# Designing a minibinder for a phage tail assembly protein

The target is a phage tail assembly protein from Rhodobacterales.

Target sequence: MQNPALPSYCKHNTDGDQESVTVTLAKGITVGSEKRKEVTLREPTAGDNMAARQMAKGDNAVHEITLIANLADLSPEEVQTAPMRDYRRLQEALDFFNG

Starting binder sequence: QSRFDAARLAEHMSPRILAIYIAQYISRAARNPEISESYLRWILRLIEALGEQARNDPEMQREYPELRRLYEELAREVERRRQ

In silico complex, binder last:
Amino acid sequence: MQNPALPSYCKHNTDGDQESVTVTLAKGITVGSEKRKEVTLREPTAGDNMAARQMAKGDNAVHEITLIANLADLSPEEVQTAPMRDYRRLQEALDFFNG
Amino acid sequence: QSRFDAARLAEHMSPRILAIYIAQYISRAARNPEISESYLRWILRLIEALGEQARNDPEMQREYPELRRLYEELAREVERRRQ
């Protein structure tokens, strides 16, 4: 029985030492000078979450964006360019790891 | 928004913890060929914030130049990859 926890636009990668989820974006985000339609989030550790929380100082939106940025090797500025539809896809990928 | 300015975010962290995260950012960036100039600039801003915070911390005064050197090596490597 297949677990329906991941949407069709998310692919769980288990081949390496570190698991990740690759997210296909509908519109994409601006990274440097180009638009990217795929973003890969590595599996978060408790340390990753702590780092993002420390930077956020109680601001939940800053915490989440910072965590996603760290897991994707993107700047928080780049993550902020995501249209909300695409940002929600990133949230779903993060939620998979929390489940 | 300016809530994500590197200097502002860095002021919520001790210099020691900030230095550890900067080293981790540099290490991950070195292994990722798709690192953007925006990401490098963000790391640099964190390093600059560390230098400001470490003015009166001898351990961090020692660590700051090393992190800057590692960043400069990373930046040269990323530039080389683009050619």

Every structure here, and the effect of every change, comes from computed prediction rather than measurement.

## The binder's loops and third helix

Q: How does the binder change I35H affect predicted binding?

A: Very unfavourably. The binder's loop residue I35 only grazes target D73, yet with histidine no reliable binding arrangement emerges. So slight a contact does not explain the loss.

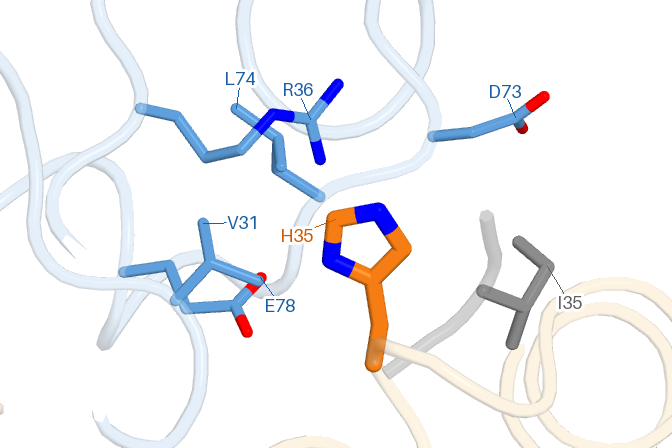
I35H, with the old side chain gray, the new one orange, and target V31, R36, D73, L74 and E78 blue. Throughout, dashed lines are the polar contacts of just the one model drawn; a bond that most other predictions lack is treated as absent in the text.

Q: Would you expect I35R to keep, gain or lose binding?

A: It is predicted to lose heavily. Arginine could in principle pair with target D73, but the binder cannot be placed with confidence. Perhaps isoleucine helps shape its own loop.

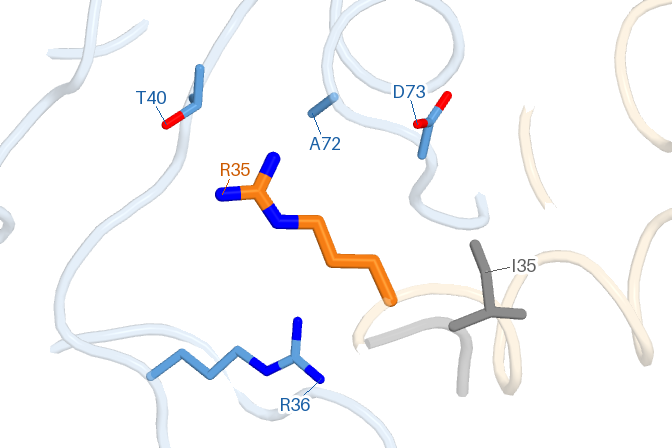
I35R laid onto the earlier pose, near target R36, A72 and D73.

Q: Do F4S, I35V, S36L and S38T together make a better binder?

A: No, a far worse one in prediction, with no dependable placement. In the parent sequence, the best design so far, F4 rests against target V62, I65, P76 and Q80, while binder S36 and S38 hydrogen-bond to target E78 and S75 respectively. No single change can be blamed.

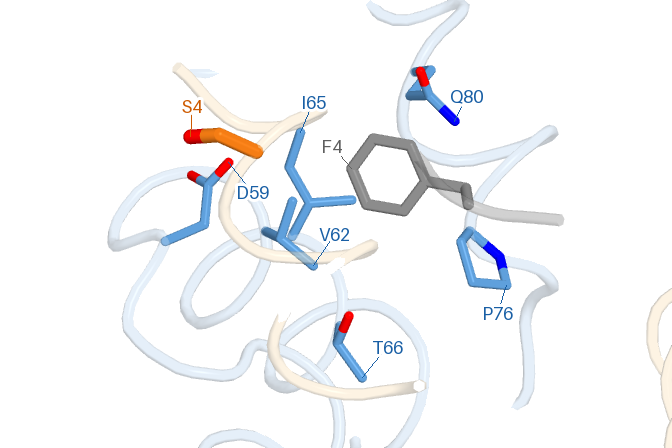
F4S laid onto the earlier pose, near target V62, I65, P76 and Q80.

Q: What is the effect of W42I?

A: Predicted binding suffers badly. W42, in binder helix 3, lies against target P76, and with isoleucine the complex becomes uncertain. Aromatic rings stack well on proline, so the missing flat surface may matter.

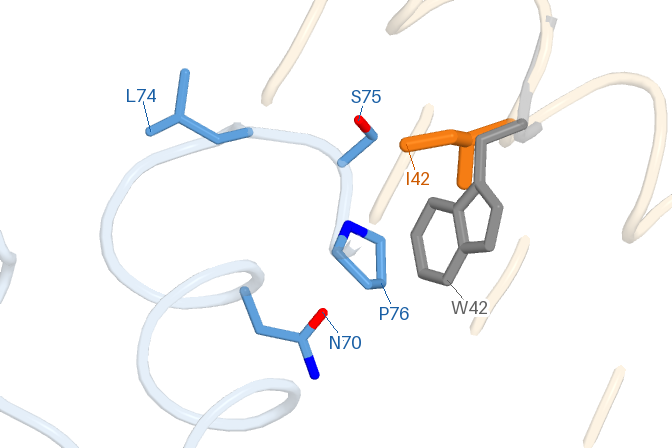
W42I overlaid on the earlier pose, beside target S75 and P76.

Q: Is Y39R likely to keep, gain or lose binding?

A: A large gain is predicted, and this becomes the parent sequence. Arginine, in helix 3, keeps tyrosine's packing against target D73 and L74 and adds hydrogen bonds to target N70 and the L74 backbone. Its reach and several donor groups plausibly suit this patch. Elsewhere, binder H12 gains contact with target M55 while binder Y25 loses it.

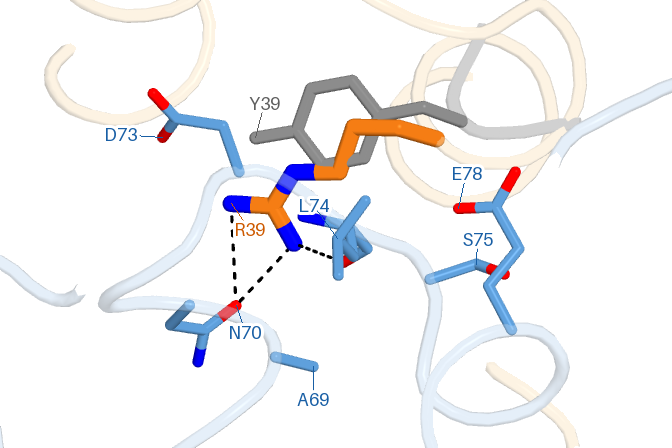
Y39R among target N70, D73 and L74.

## Contacts along the binder's helices

Q: Do H12K, M13F, Y25L and W42F improve on this new parent?

A: No, modelled binding weakens. The binder shifts, and its positions 12 and 13 let go of target A51, M55 and K57. Binder L25 touches target N70 but lacks tyrosine's hydrogen bond, while F42 still meets target P76. The individual effects cannot be separated.

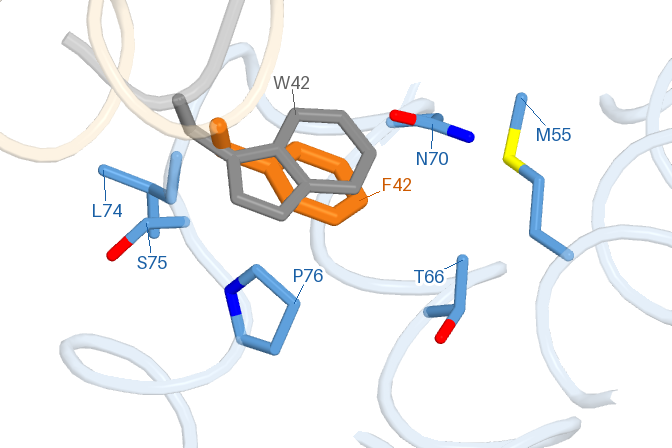
W42F with target M55, S75 and P76.

Q: How would you characterise the effect of R39V?

A: Strongly unfavourable for predicted binding. Valine touches target L74 and S75 but gives up target D73 and both hydrogen bonds. It is probably too short to span this patch, and new contacts from binder helix 2 do not compensate.

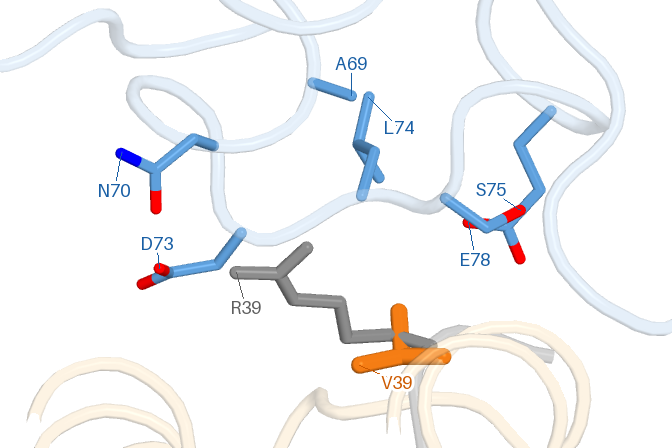
R39V near target N70, D73, L74 and S75.

Q: Should we expect H12N to keep, gain or lose binding?

A: It is predicted to keep about the same binding, and the parent stays. Asparagine, in helix 1, reproduces histidine's hydrogen bond to the target M55 backbone and its packing against target M55 and K57. Either compact polar side chain seems to serve.

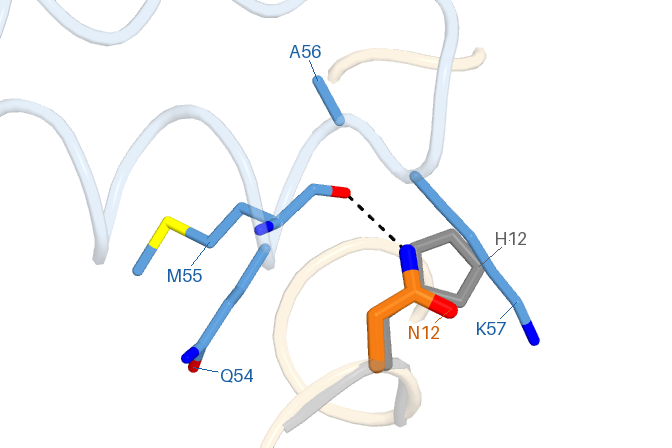
H12N beside target M55 and K57.

## The N-terminal loop and the interface edges

Q: Does F4P make this a better binder?

A: No, it is predicted to be worse. Phenylalanine, in the binder's N-terminal loop, covers the largely nonpolar target patch of V62, I65, P76 and Q80; proline makes no lasting contact. The binder shifts and its R3 loses a salt bridge to target D59, suggesting that the aromatic ring anchors this end.

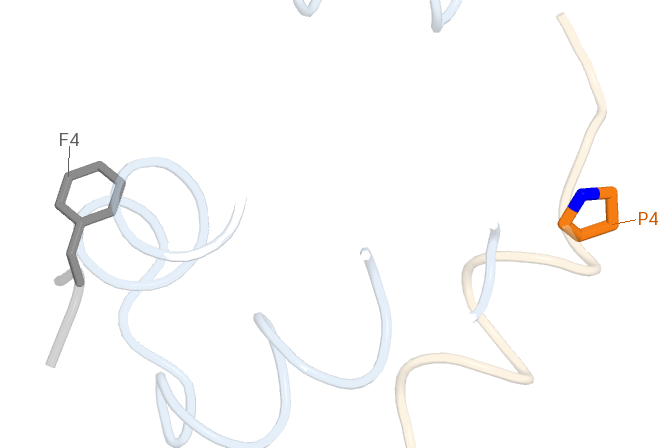
F4P, with the old binder laid onto the new pose and no target residue close enough to draw.

Q: What does I17S do to binding?

A: Predicted binding suffers. I17, in binder helix 2, only brushes target Q54, and serine holds no stable contact. The binder moves, taking its R3 and F4 off target V62, so isoleucine may matter indirectly, by supporting the binder's shape.

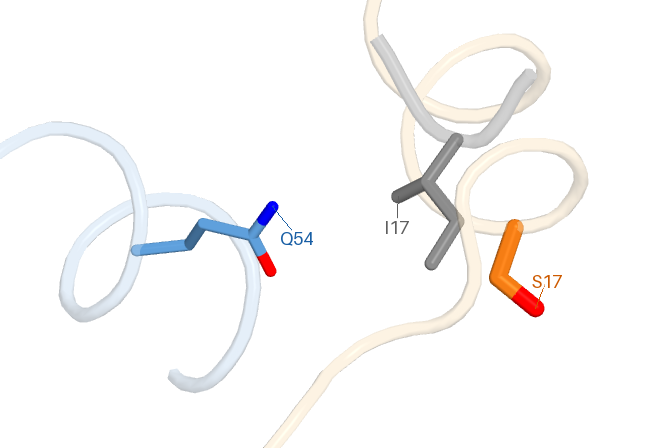
I17S near target Q54.

Q: Would a design with F4R, R28V, R39F and R45M keep, gain or lose binding?

A: A large loss is predicted, with no trustworthy arrangement. The changes remove the binder's F4 ring, its R28 hydrogen bond to target Q18, and its R39 hydrogen bonds to target N70 and L74. Binder R45 has no consistent contact to lose. Any of the four could contribute.

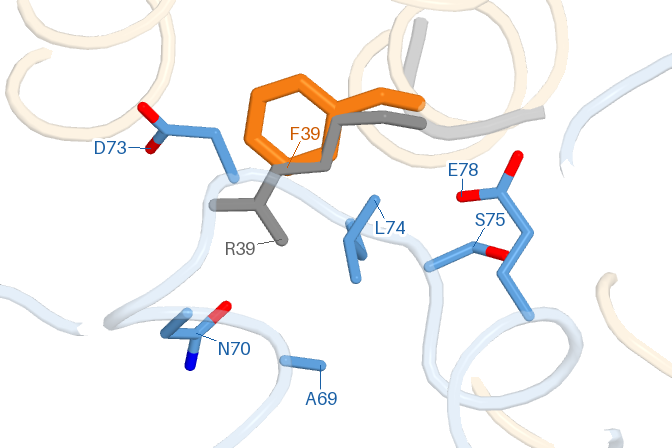
R39F laid onto the earlier pose, near target N70, D73 and L74.

Q: Does F4R alone make a better binder?

A: No, a worse one in prediction. Like proline, arginine leaves the target's V62 patch and the binder shifts; a charged group probably suits that surface poorly. The loss is smaller than in the previous design, implying that the other three changes together add harm.

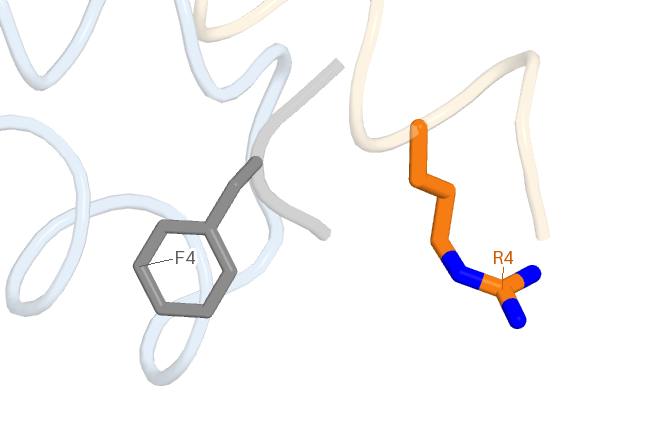
F4R, with the old binder laid onto the new pose and no target residue within drawing distance.

Q: What effect does N32R have?

A: An unfavourable one on computed binding. The binder's loop asparagine scarcely reaches target D73, whereas arginine forms a salt bridge with it and hydrogen-bonds to the target A72 backbone. However, binder E34 trades its backbone hydrogen bond to target R36 for a salt bridge and approaches the target's own E34. That rearrangement may outweigh the gains, though the contacts do not settle it.

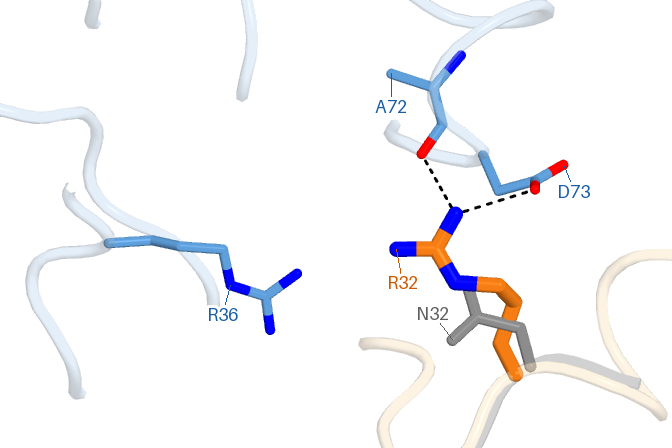
N32R with target R36, A72 and D73.

Q: Are F4W, H12S, N32E and S36F together likely to keep, gain or lose binding?

A: They are predicted to lose a great deal, leaving the binder's position unresolved. Tryptophan might crowd the target's V62 patch, serine might fall short of target M55, glutamate might repel target D73, and phenylalanine cannot make serine's hydrogen bond to target E78. None is tested alone.

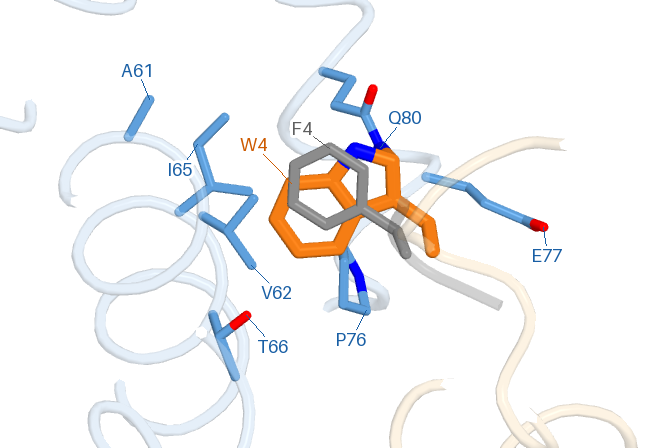
F4W among target V62, I65, P76 and Q80.

## The helical face and its neighbouring loops

Q: Do H12Y, R28W, S38N and W42L improve the binder?

A: No, predicted binding is far worse, and no convincing complex forms. Three changes replace hydrogen-bond partners of target M55, Q18 and S75, and the fourth takes the aromatic ring off target P76. This echoes W42I without isolating a cause.

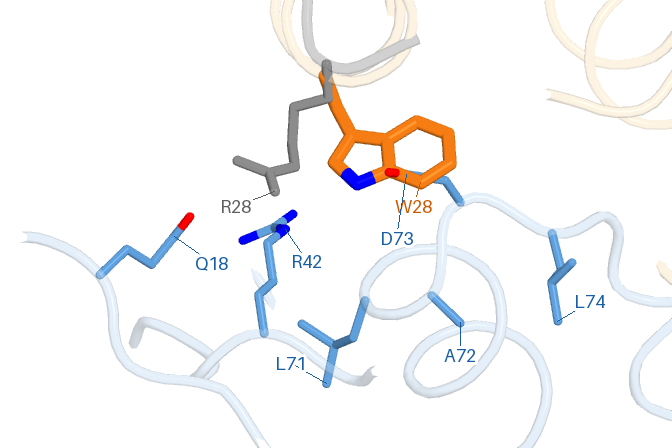
R28W overlaid on the earlier pose, near target Q18, R42 and D73.

Q: How do H12N, Y25K, E34R and R39Y together affect binding?

A: Favourably: predicted binding improves, and all four enter the parent sequence. Binder N12 and K25 preserve hydrogen bonds to target M55 and N70 respectively. Binder R34 gains a salt bridge to target E34 and keeps the backbone hydrogen bond to target R36, despite their like charges. Position 39 returns to tyrosine, retaining the packing but not arginine's hydrogen bonds, so those bonds appear dispensable here. The new salt bridge may help, but the credit belongs to the combination.

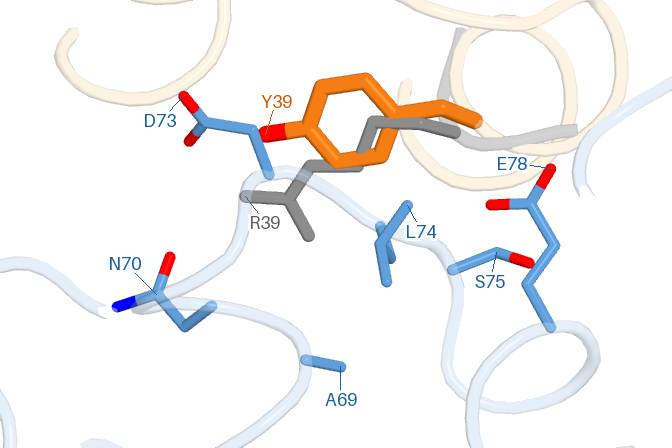
R39Y beside target N70, D73 and L74.

Q: Would you expect R28Y to keep, gain or lose binding?

A: Modelled binding is about the same, and the change is not carried forward. Tyrosine, in helix 2, keeps contact with target R42, removes the pairing of positive charges and also touches target Q18. That apparent repulsion may therefore cost little.

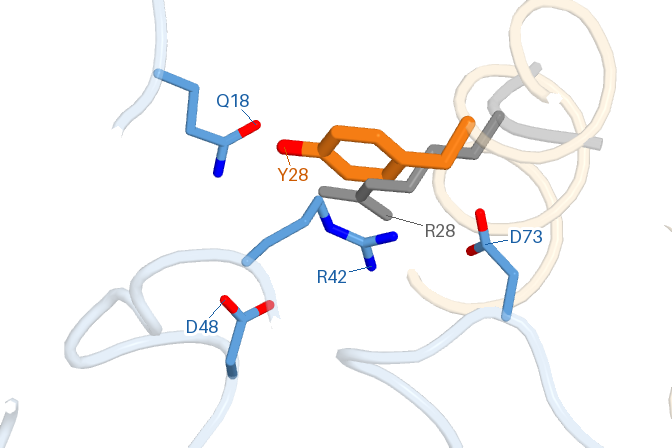
R28Y with target Q18 and R42.

Q: Do L9I, R28Q, R34E and S36I make a better binder?

A: No, a far worse one is predicted, with no reliable placement. Glutamate at binder position 34 forfeits the salt bridge to target E34, and isoleucine at 36 lacks the hydroxyl that bonds to target E78. Binder L9's fit against target M55 and V62 may also suffer, as may R28's against target R42. Their shares are unknown.

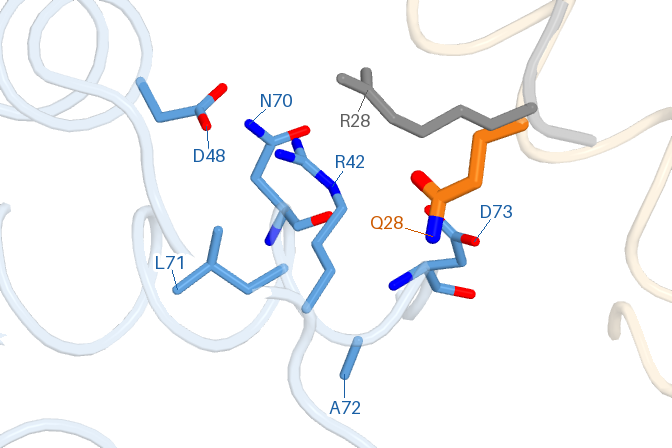
R28Q laid onto the earlier pose, near target R42, D48 and D73.

Q: What is the combined effect of R3V, N12K, Y39Q and W42F?

A: Predicted binding suffers greatly. Valine loses the salt bridge to target D59, and phenylalanine keeps target P76 but not tryptophan's contacts with target M55 and S75. Binder K12 and Q39 retain their packing, though K12 drops the hydrogen bond to the target M55 backbone. Several losses plausibly add up.

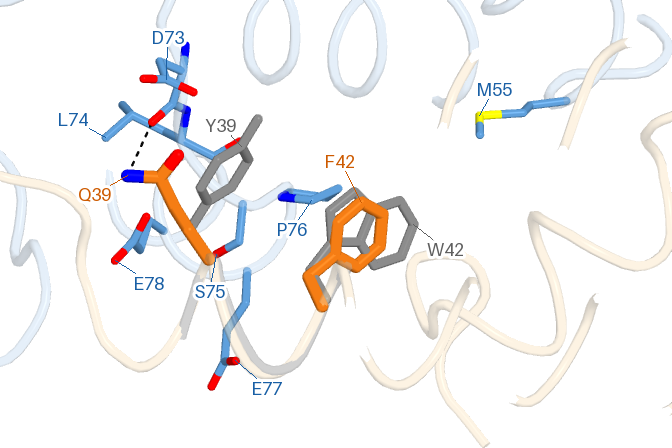
Y39Q and W42F with target M55, D73, L74, S75 and P76.

## The whole interface

The best design comes from the H12N, Y25K, E34R and R39Y combination and is predicted to bind far better than the start. Because position 39 returns to tyrosine, its net changes are H12N, Y25K and E34R.

Final binder sequence: QSRFDAARLAENMSPRILAIYIAQKISRAARNPRISESYLRWILRLIEALGEQARNDPEMQREYPELRRLYEELAREVERRRQ

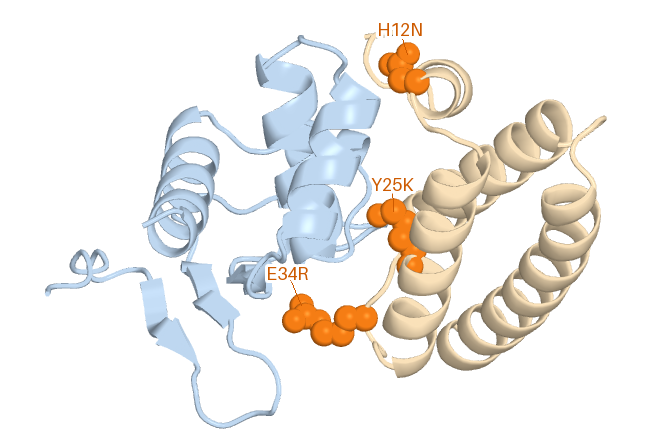
The final complex, with the target pale blue, the binder pale orange, and side chains that differ from the start as orange spheres.

The predictions favour two aromatic anchors on the binder: F4 against the target's V62 and I65 patch, and W42 against target P76. Binder position 39 appears to need a long side chain across target D73 and L74. Arginine does much better than tyrosine in the starting sequence, yet tyrosine serves in the best combination.

Around these, the favoured design places a compact hydrogen-bond donor at position 12 for the target M55 backbone, a donor at 25 for target N70, and serines at 36 and 38 for target E78 and S75. Arginines at 3 and 34 pair with target D59 and E34. Of these supporting positions, only 12 is tested alone, so the rest are less certain. Binder position 28 accepts arginine or tyrosine.

On the binder, the predictions disfavour proline or arginine at 4, valine at 39, isoleucine at 42, and arginine at 32 despite its added contacts. They also favour keeping the binder's I17 and I35, where polar replacements weaken modelled binding even though both isoleucines hardly meet the target.